# Redesigning a minibinder for carbonyl reductase [NADPH] 1

The target is an arthropod carbonyl reductase [NADPH] 1.

Target sequence: MAQRVAVVTGSNKGVGFAIVRALCSKFEGDVFLTARNEERGKAAVEKLKSEGLNPKFHLLDIENTESIKSLAGFLKKEYGGLDVLVNNAAIAYKVNIFIV

Starting binder: SEAARRIAAARRLARALTGQPPRVVVVPLPPRSEEEIAERIVRRVLEELRRRPERGPDEPVVVIPWRLRAQ

A model of the two together, with the target as the first chain:
Amino acid sequence: MAQRVAVVTGSNKGVGFAIVRALCSKFEGDVFLTARNEERGKAAVEKLKSEGLNPKFHLLDIENTESIKSLAGFLKKEYGGLDVLVNNAAIAYKVNIFIV
Amino acid sequence: SEAARRIAAARRLARALTGQPPRVVVVPLPPRSEEEIAERIVRRVLEELRRRPERGPDEPVVVIPWRLRAQ
């Protein structure tokens, strides 16, 4: 029985960080804070731990294919997949709104 | 367009991470604060998880925050 897992891209600061905080409070599963910089990402995790939350960290640079493959392998091995992806690092600007 | 390109990039990332075609949800936000934006996004994530049909193999919910801007 696999643990549920959520990943938020670009989440060491700003809106992404707030999303991780909110997910940690409400999502039943592991929540991954990700960043392209390990030091900043781990500092963000420690901030949330000081608030009584328990996010996890994984390095992710969405512009780097090997970084993406590393996370994919980790998720497959440890969780068998991924339940939620919040792609915050590529926030879209308004052009037209449509349902996929 | 820039929006279409970002949606395509999110689809590529989700597929690269899971090996599965994603169920993509775009969340249009008239943002005020980062906390308000985050709460709206998480509410939609939890709503989509509840609405999923009986679960089969992993099929991720992919959320793309969509900030409405004048530029």
């Amino acid at each position: 029985m696999a643990q549920r897992v959520a990943v938020v891209t670009g989440s060491n600061k700003g809106v992404g960080f707030a999303i991780v905080r909110a997910l940690c409070s409400k999502f039943e599963g592991d929540v991954f804070l990700t960043a392209r910089n390990e030091e900043r990402g781990k500092a963000a995790v420690e901030k949330l731990k000081s608030e009584g939350l328990n996010p996890k960290f994984h390095l992710l640079d969405i512009e780097n294919t090997e970084s993406i493959k590393s996370l994919a392998g980790f998720l497959k091995k440890e969780y068998g997949g991924l339940d939620v992806l919040v792609n915050n690092a590529a926030i879209a600007y308004k052009v037209n709104i449509f349902i996929v | 367009s820039e929006a279409a390109r970002r949606i395509a990039a999110a689809r590529r990332l989700a597929r690269a991470l899971t090996g599965q075609p994603p169920r993509v949800v775009v969340v249009p936000l008239p943002p005020r604060s980062e906390e308000e934006i985050a709460e709206r996004i998480v509410r939609r994530v939890l709503e989509e998880l509840r609405r999923r049909p009986e679960r089969g193999p992993d099929e991720p919910v992919v959320v793309i925050p969509w900030r409405l801007r004048a530029q």

Every structure and outcome here comes from computer prediction, with no laboratory measurement behind it.

## The binder's second strand and its surroundings

Q: What does V63W+R67Y do to the starting binder?

A: It is predicted to bind worse, so the starting design remains the parent. Binder V63 makes backbone hydrogen bonds with target L85 and N87, and binder R67 with target A92. W63 merely rests against N87, Y67 has no lasting contact, and the binder moves. Bulky rings may disturb the pairing of the two backbones.

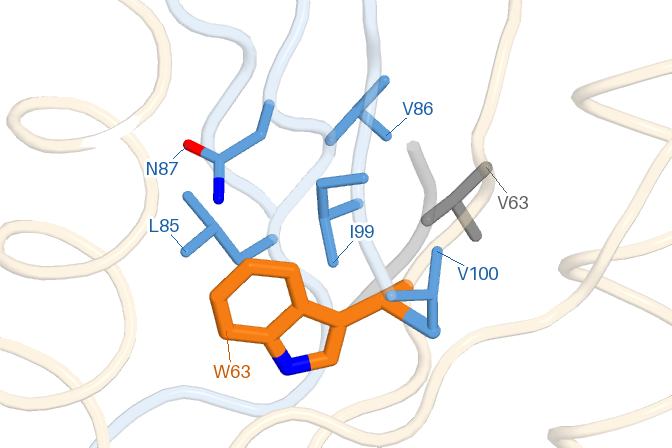
V63W near target L85, V86 and N87, with the old side chain gray, the new one orange and target residues blue. Here and below, any dashes link polar atoms that lie close in one sampled model; the discussion ignores those that don't recur across predictions.

Q: How does V61I+R67L fare at the two ends of that strand?

A: Predicted affinity rises, and this becomes the parent. Binder I61 keeps valine's backbone bonds to target D83 and L85, as suits another strand-friendly, β-branched residue. L67 gives up the bond to target A92 and only grazes target V95. These contacts do not explain the gain, and neither change can be credited alone.

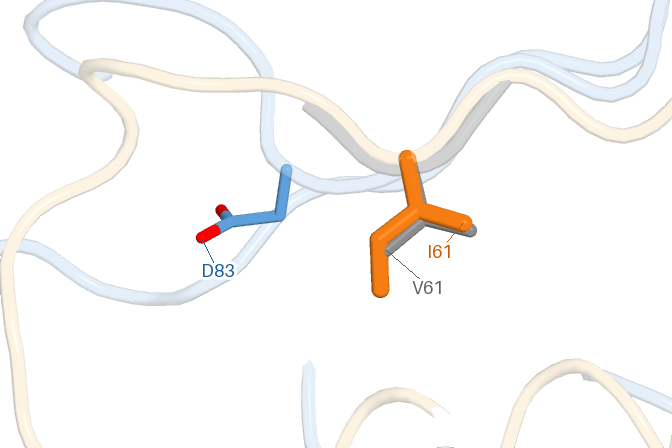
V61I beside target D83.

Q: What follows from R6I+E34D+A70P?

A: Predicted affinity holds level, and the parent stays. Binder position 6 trades target I91 for I99, while P70 brushes target N96. D34 lies against target G14 and V15 just as E34 does, so the shorter acid seems to reach far enough.

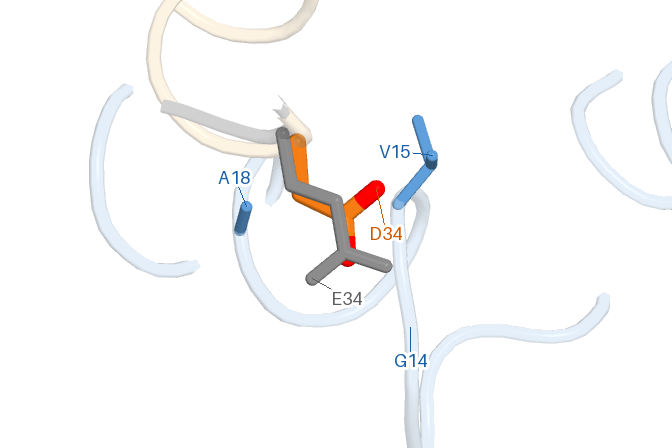
E34D with target G14, V15 and A18.

Q: Back on the strand, what about V63I+P65S?

A: The modelled interface deteriorates, and the pair is dropped. Binder I63 preserves valine's backbone bonds and its contact with target V86. P65 sits against target V86 and N88, whereas S65 only skims N87 to A89, and the binder is displaced. Losing proline's rigid, nonpolar ring is the likelier cause, though this round does not isolate it.

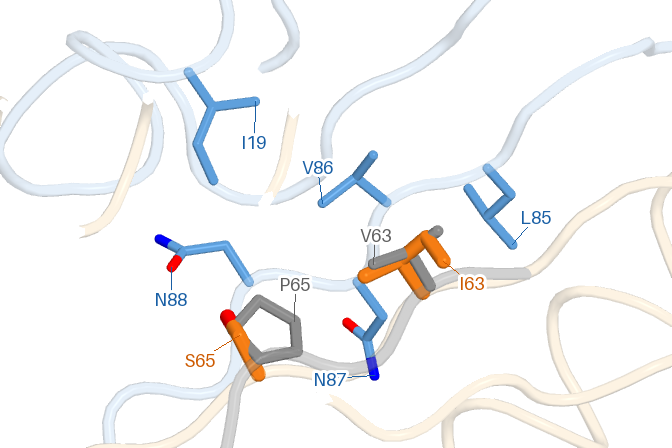
V63I+P65S with target I19 and L85 to N88.

## The two helices and their neighbors

Q: What happens with L17Q+I41E, one change in each helix?

A: The variant is predicted to bind far worse and is discarded. In the parent, binder L17 nestles among target I68, L71, A72, L82 and L85, and binder I41 meets target I19. The variant cannot be placed reliably on the target. Burying a polar amide and an acid against such greasy surfaces would probably be costly.

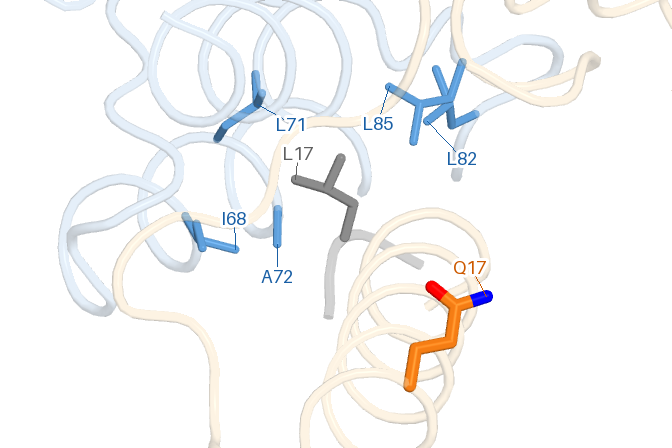
L17Q among target I68, L71, A72, L82 and L85, with the variant overlaid on the parent's pose.

Q: Does A3P matter?

A: Predicted affinity is essentially unchanged, so the parent is retained. Neither residue makes a lasting contact with the target, and a helix often tolerates proline in its first turn.

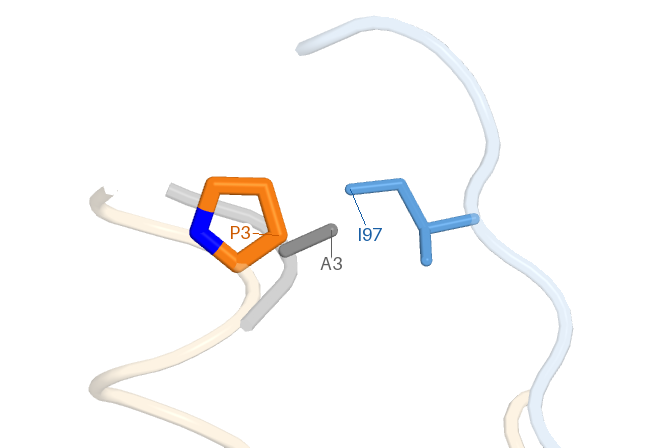
A3P near target I97.

Q: How does E39P+L46A+P60L compare with the parent?

A: It is predicted to bind more weakly and is set aside. Binder L60 leans on target L82, D83 and V84 more fully than proline does, but A46 loses leucine's contact with target K26. Binder position 39 stays clear of the target, though a mid-helix proline could distort the helix that carries the neighboring contacts.

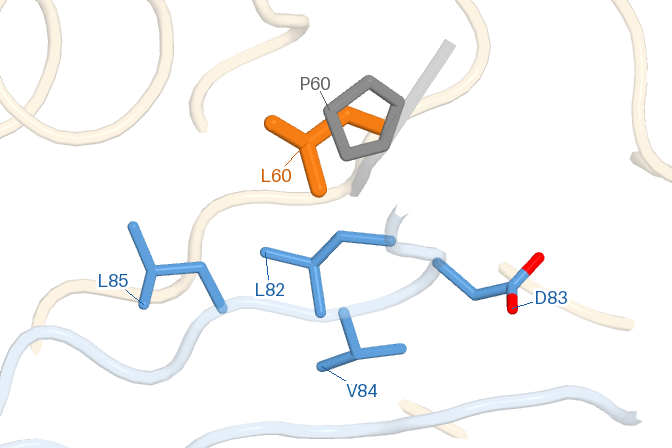
P60L alongside target L82 to L85.

Q: What comes of R6F+A9G+V62P?

A: Predicted affinity falls sharply, and the parent stands. Binder F6 adds target I62, E63 and A89 to arginine's contact with I91, while G9 makes only glancing contacts. P62 loses valine's hold on target L85. The binder repositions, and its L17 and T18 lose hydrophobic partners. Glycine in a helix and proline in a strand may both undermine the fold.

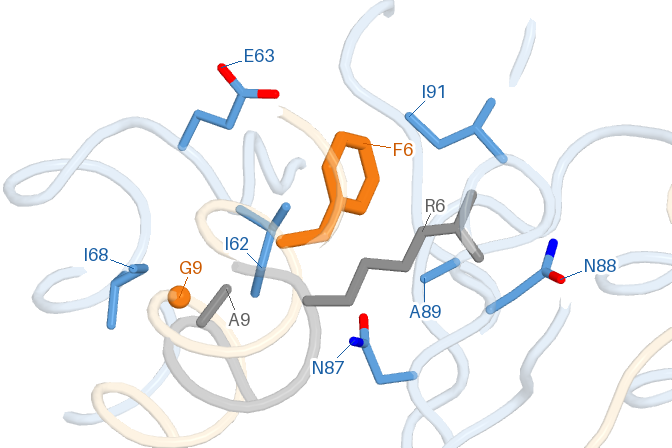
R6F+A9G near target I62, E63, N87, A89 and I91, with the old binder overlaid on the new pose.

Q: And R6I+V26E+E54P?

A: Predicted affinity is lower, so these changes are not kept. Binder I6 meets target A92 in place of I91, P54 just reaches target R4, and binder position 26 stays away from the target. The contacts offer no clear cause. Since R6I also appears in an earlier neutral round, its companions are more suspect.

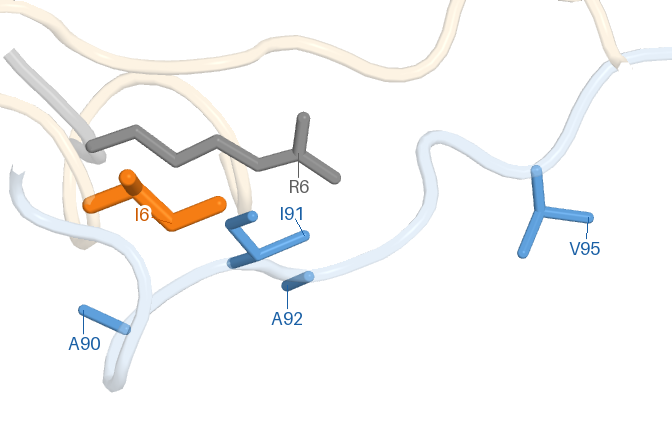
R6I with target A90, I91, A92 and V95.

Q: What is the effect of A38R+E39T?

A: The modelled interface deteriorates greatly, and the parent carries on. Binder A38 fits against target A18 and I19. R38 extends to target A22 as well, but binder I37 loses target V15, and T39 contacts nothing on the target. A long, charged side chain may wedge apart helices that alanine lets sit close.

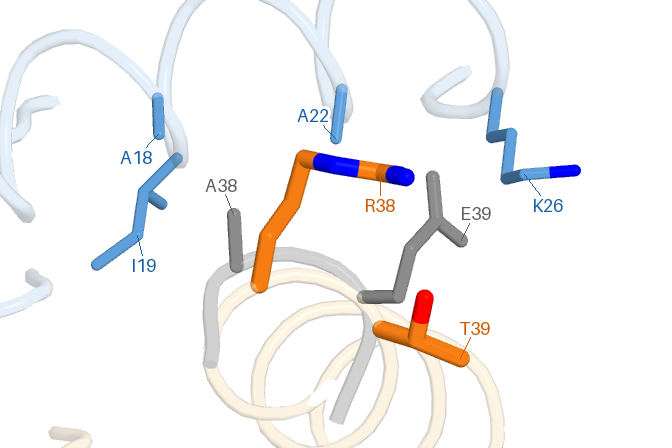
A38R+E39T facing target A18, I19, A22 and K26.

Q: How do the nonpolar replacements in R6M+I41W+P65L perform?

A: The variant is predicted to bind much more weakly and is abandoned. Binder W41 leaves target I19 for I97, and M6 moves from target I91 to A89. L65 exchanges target V86 and N88 for V95 and I97, adding backbone bonds to N87 and A89. The binder settles differently, and its new contacts apparently cannot replace the original fit.

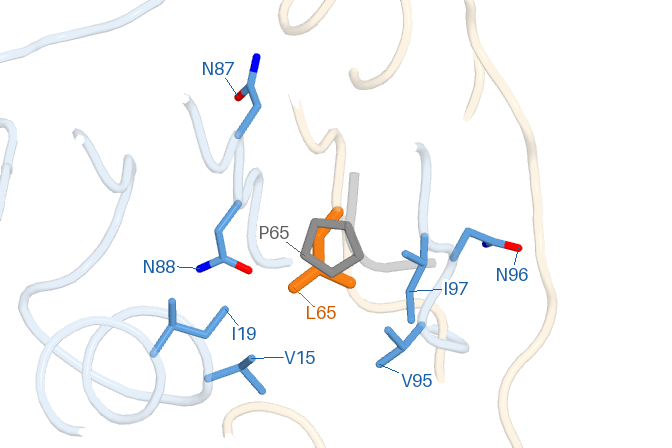
P65L with target V15, I19, N87, N88, V95 and I97.

Q: What does A14W+P57Y+I64V bring?

A: Predicted affinity is far lower, and the parent is unchanged. Binder A14 only grazes target L85, whereas W14 presses against L82 and L85. Y57 loses proline's faint contact with target G80 and G81, and V64 brushes target N87 and N96. The binder is displaced and its I37 leaves target V15, perhaps because tryptophan needs more room than there is.

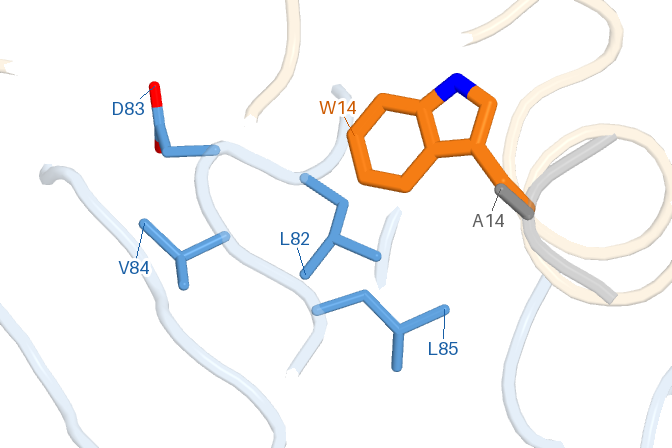
A14W beside target L82 to L85.

Q: How does the second helix take E34Y+L46F?

A: This design is predicted to bind worse and is not adopted. Binder Y34 keeps target G14 and V15, and F46 adds target F27 to leucine's contact with K26. Binder V42, however, loses K26. The rings may crowd their neighbors, though the blame cannot be divided.

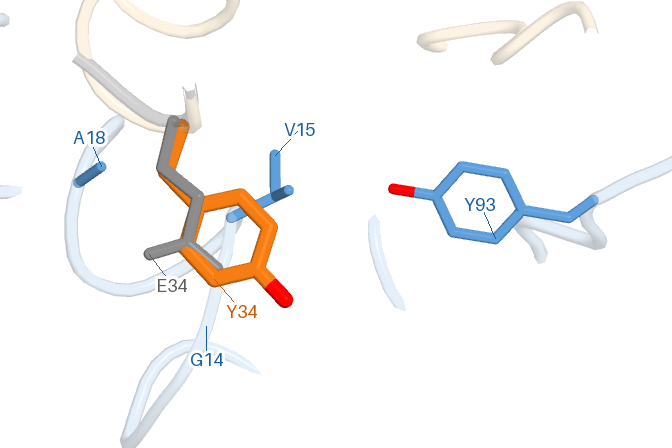
E34Y with target G14, V15, A18 and Y93.

Q: What does T18S do on its own?

A: The binder is predicted to bind more tightly, making this the new parent. Both threonine and serine touch target L82, so the contacts do not account for the improvement. Removing a methyl group might ease the fit or relieve the helix of a β-branched residue.

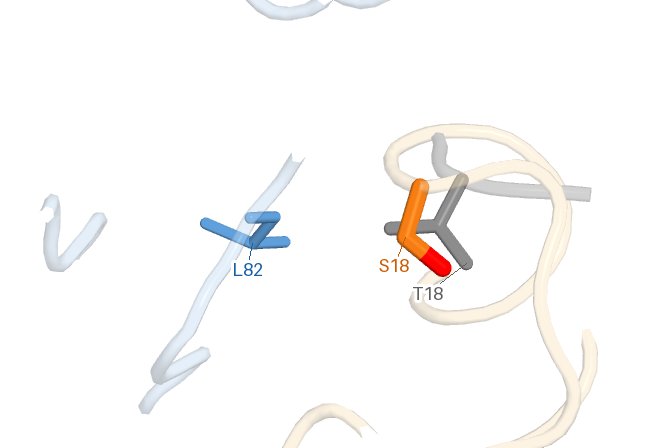
T18S next to target L82.

Q: Where does L13N+I61N+L67F lead?

A: Predicted affinity falls steeply, and the changes are discarded. Binder N13 loses leucine's contacts with target I68 and L85. N61 keeps the backbone bond to target D83 but not to L85. F67 lets go of target A92 and Y93, which L67 touches in this parent. The binder moves, plausibly because asparagine suits neither the hydrophobic patch nor the strand.

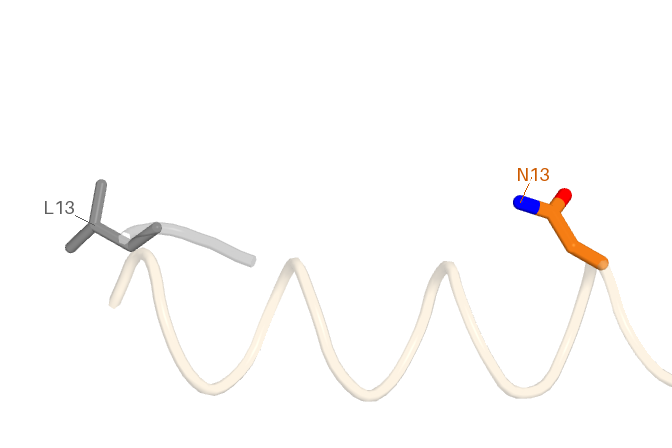
L13N, with the old binder overlaid on the new pose and no target residue near enough to show.

## Charged positions around the rim

Q: What results from R6I+R55Y+R69E, which removes three arginines?

A: The modelled interface improves, and this variant becomes the parent. Binder I6 gives up a hydrogen bond to target I91's backbone and contact with Y93. Y55 gives up a hydrogen bond to target Y79's backbone and a salt bridge with D83, but binder R52 now pairs with D83. E69 brushes target Y93 and K94 in place of I97. Less positive charge near target R4 and K94 may help, though no single change is shown to be responsible.

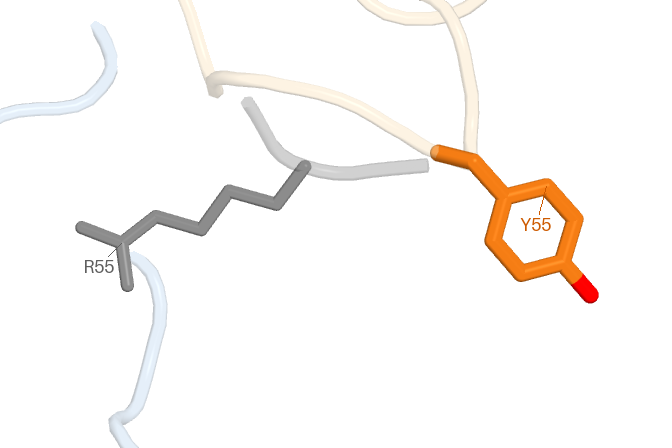
R55Y, with the old binder overlaid on the new pose and no target residue near enough to show.

Q: What about reversing a charge with R50E?

A: Predicted affinity stays about the same, and the parent is kept. Binder position 50 has no lasting target contact with either charge. Binder W66 loses target I97, at no evident cost.

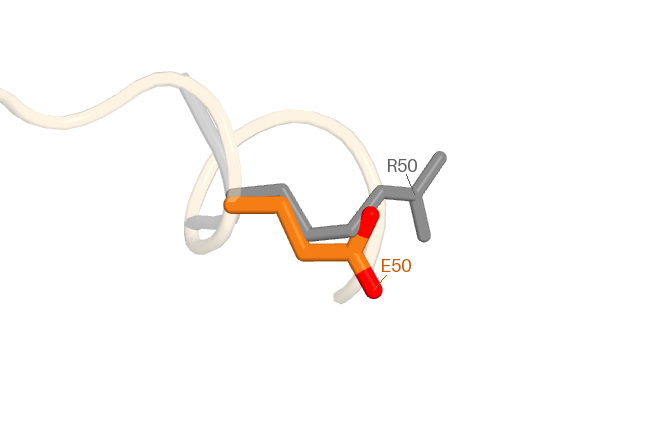
R50E, with no target residue near enough to show.

Q: How does E34D behave by itself?

A: It is predicted to bind about as well as the parent, which stays. Binder D34 keeps target V15 but no longer reaches G14. As in its earlier round, the shorter acid seems tolerated.

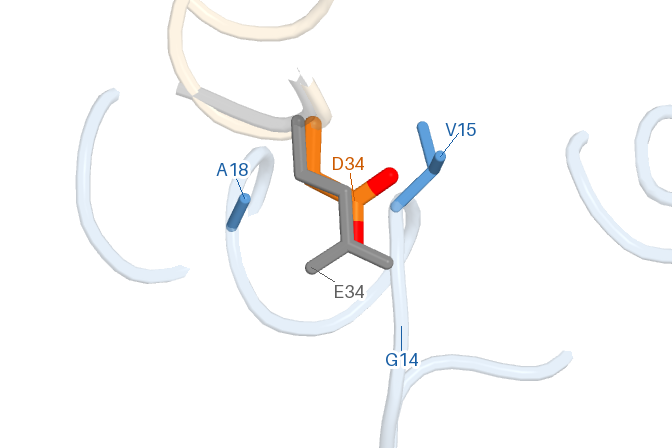
E34D beside target G14, V15 and A18.

## What the target wants

The best design carries R6I, T18S, R55Y, V61I, R67L and R69E. Its interface is confidently modelled, and it is predicted to bind far better than the start.

Final binder: SEAARIIAAARRLARALSGQPPRVVVVPLPPRSEEEIAERIVRRVLEELRRRPEYGPDEPIVVIPWLLEAQ

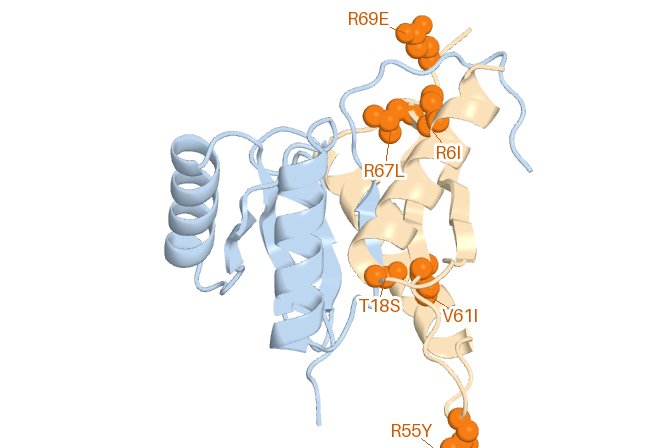
The whole final complex, with the target pale blue, the binder pale orange and side chains that differ from the start as orange spheres.

The predictions favor hydrophobic side chains of closely matched size. On the first helix, binder L13 and L17 cover the patch around target I68, L71, L82 and L85, with small residues at binder 14 and 18 beside them. On the second, binder A38 sits close to target A18 and I19, while aliphatic I37, I41, V42, V45, L46 and L49 follow the surface from target V15 to F27 and V84.

The favored strand has β-branched residues at binder 61 to 63, with backbone bonds to target D83, L85 and N87, followed by proline at 65 and leucine at 67. At the rim, a binder arginine pairs with target D83, either acid serves at binder 34, and binder 3 and 50 tolerate the changes tried.

The predictions argue against polar residues in the hydrophobic core, bulky ones at binder 14, 38, 41 or 63, and new prolines in mid-helix or mid-strand. These cautions are inferred from changes made in groups, several of which gain contacts and still lower predicted affinity.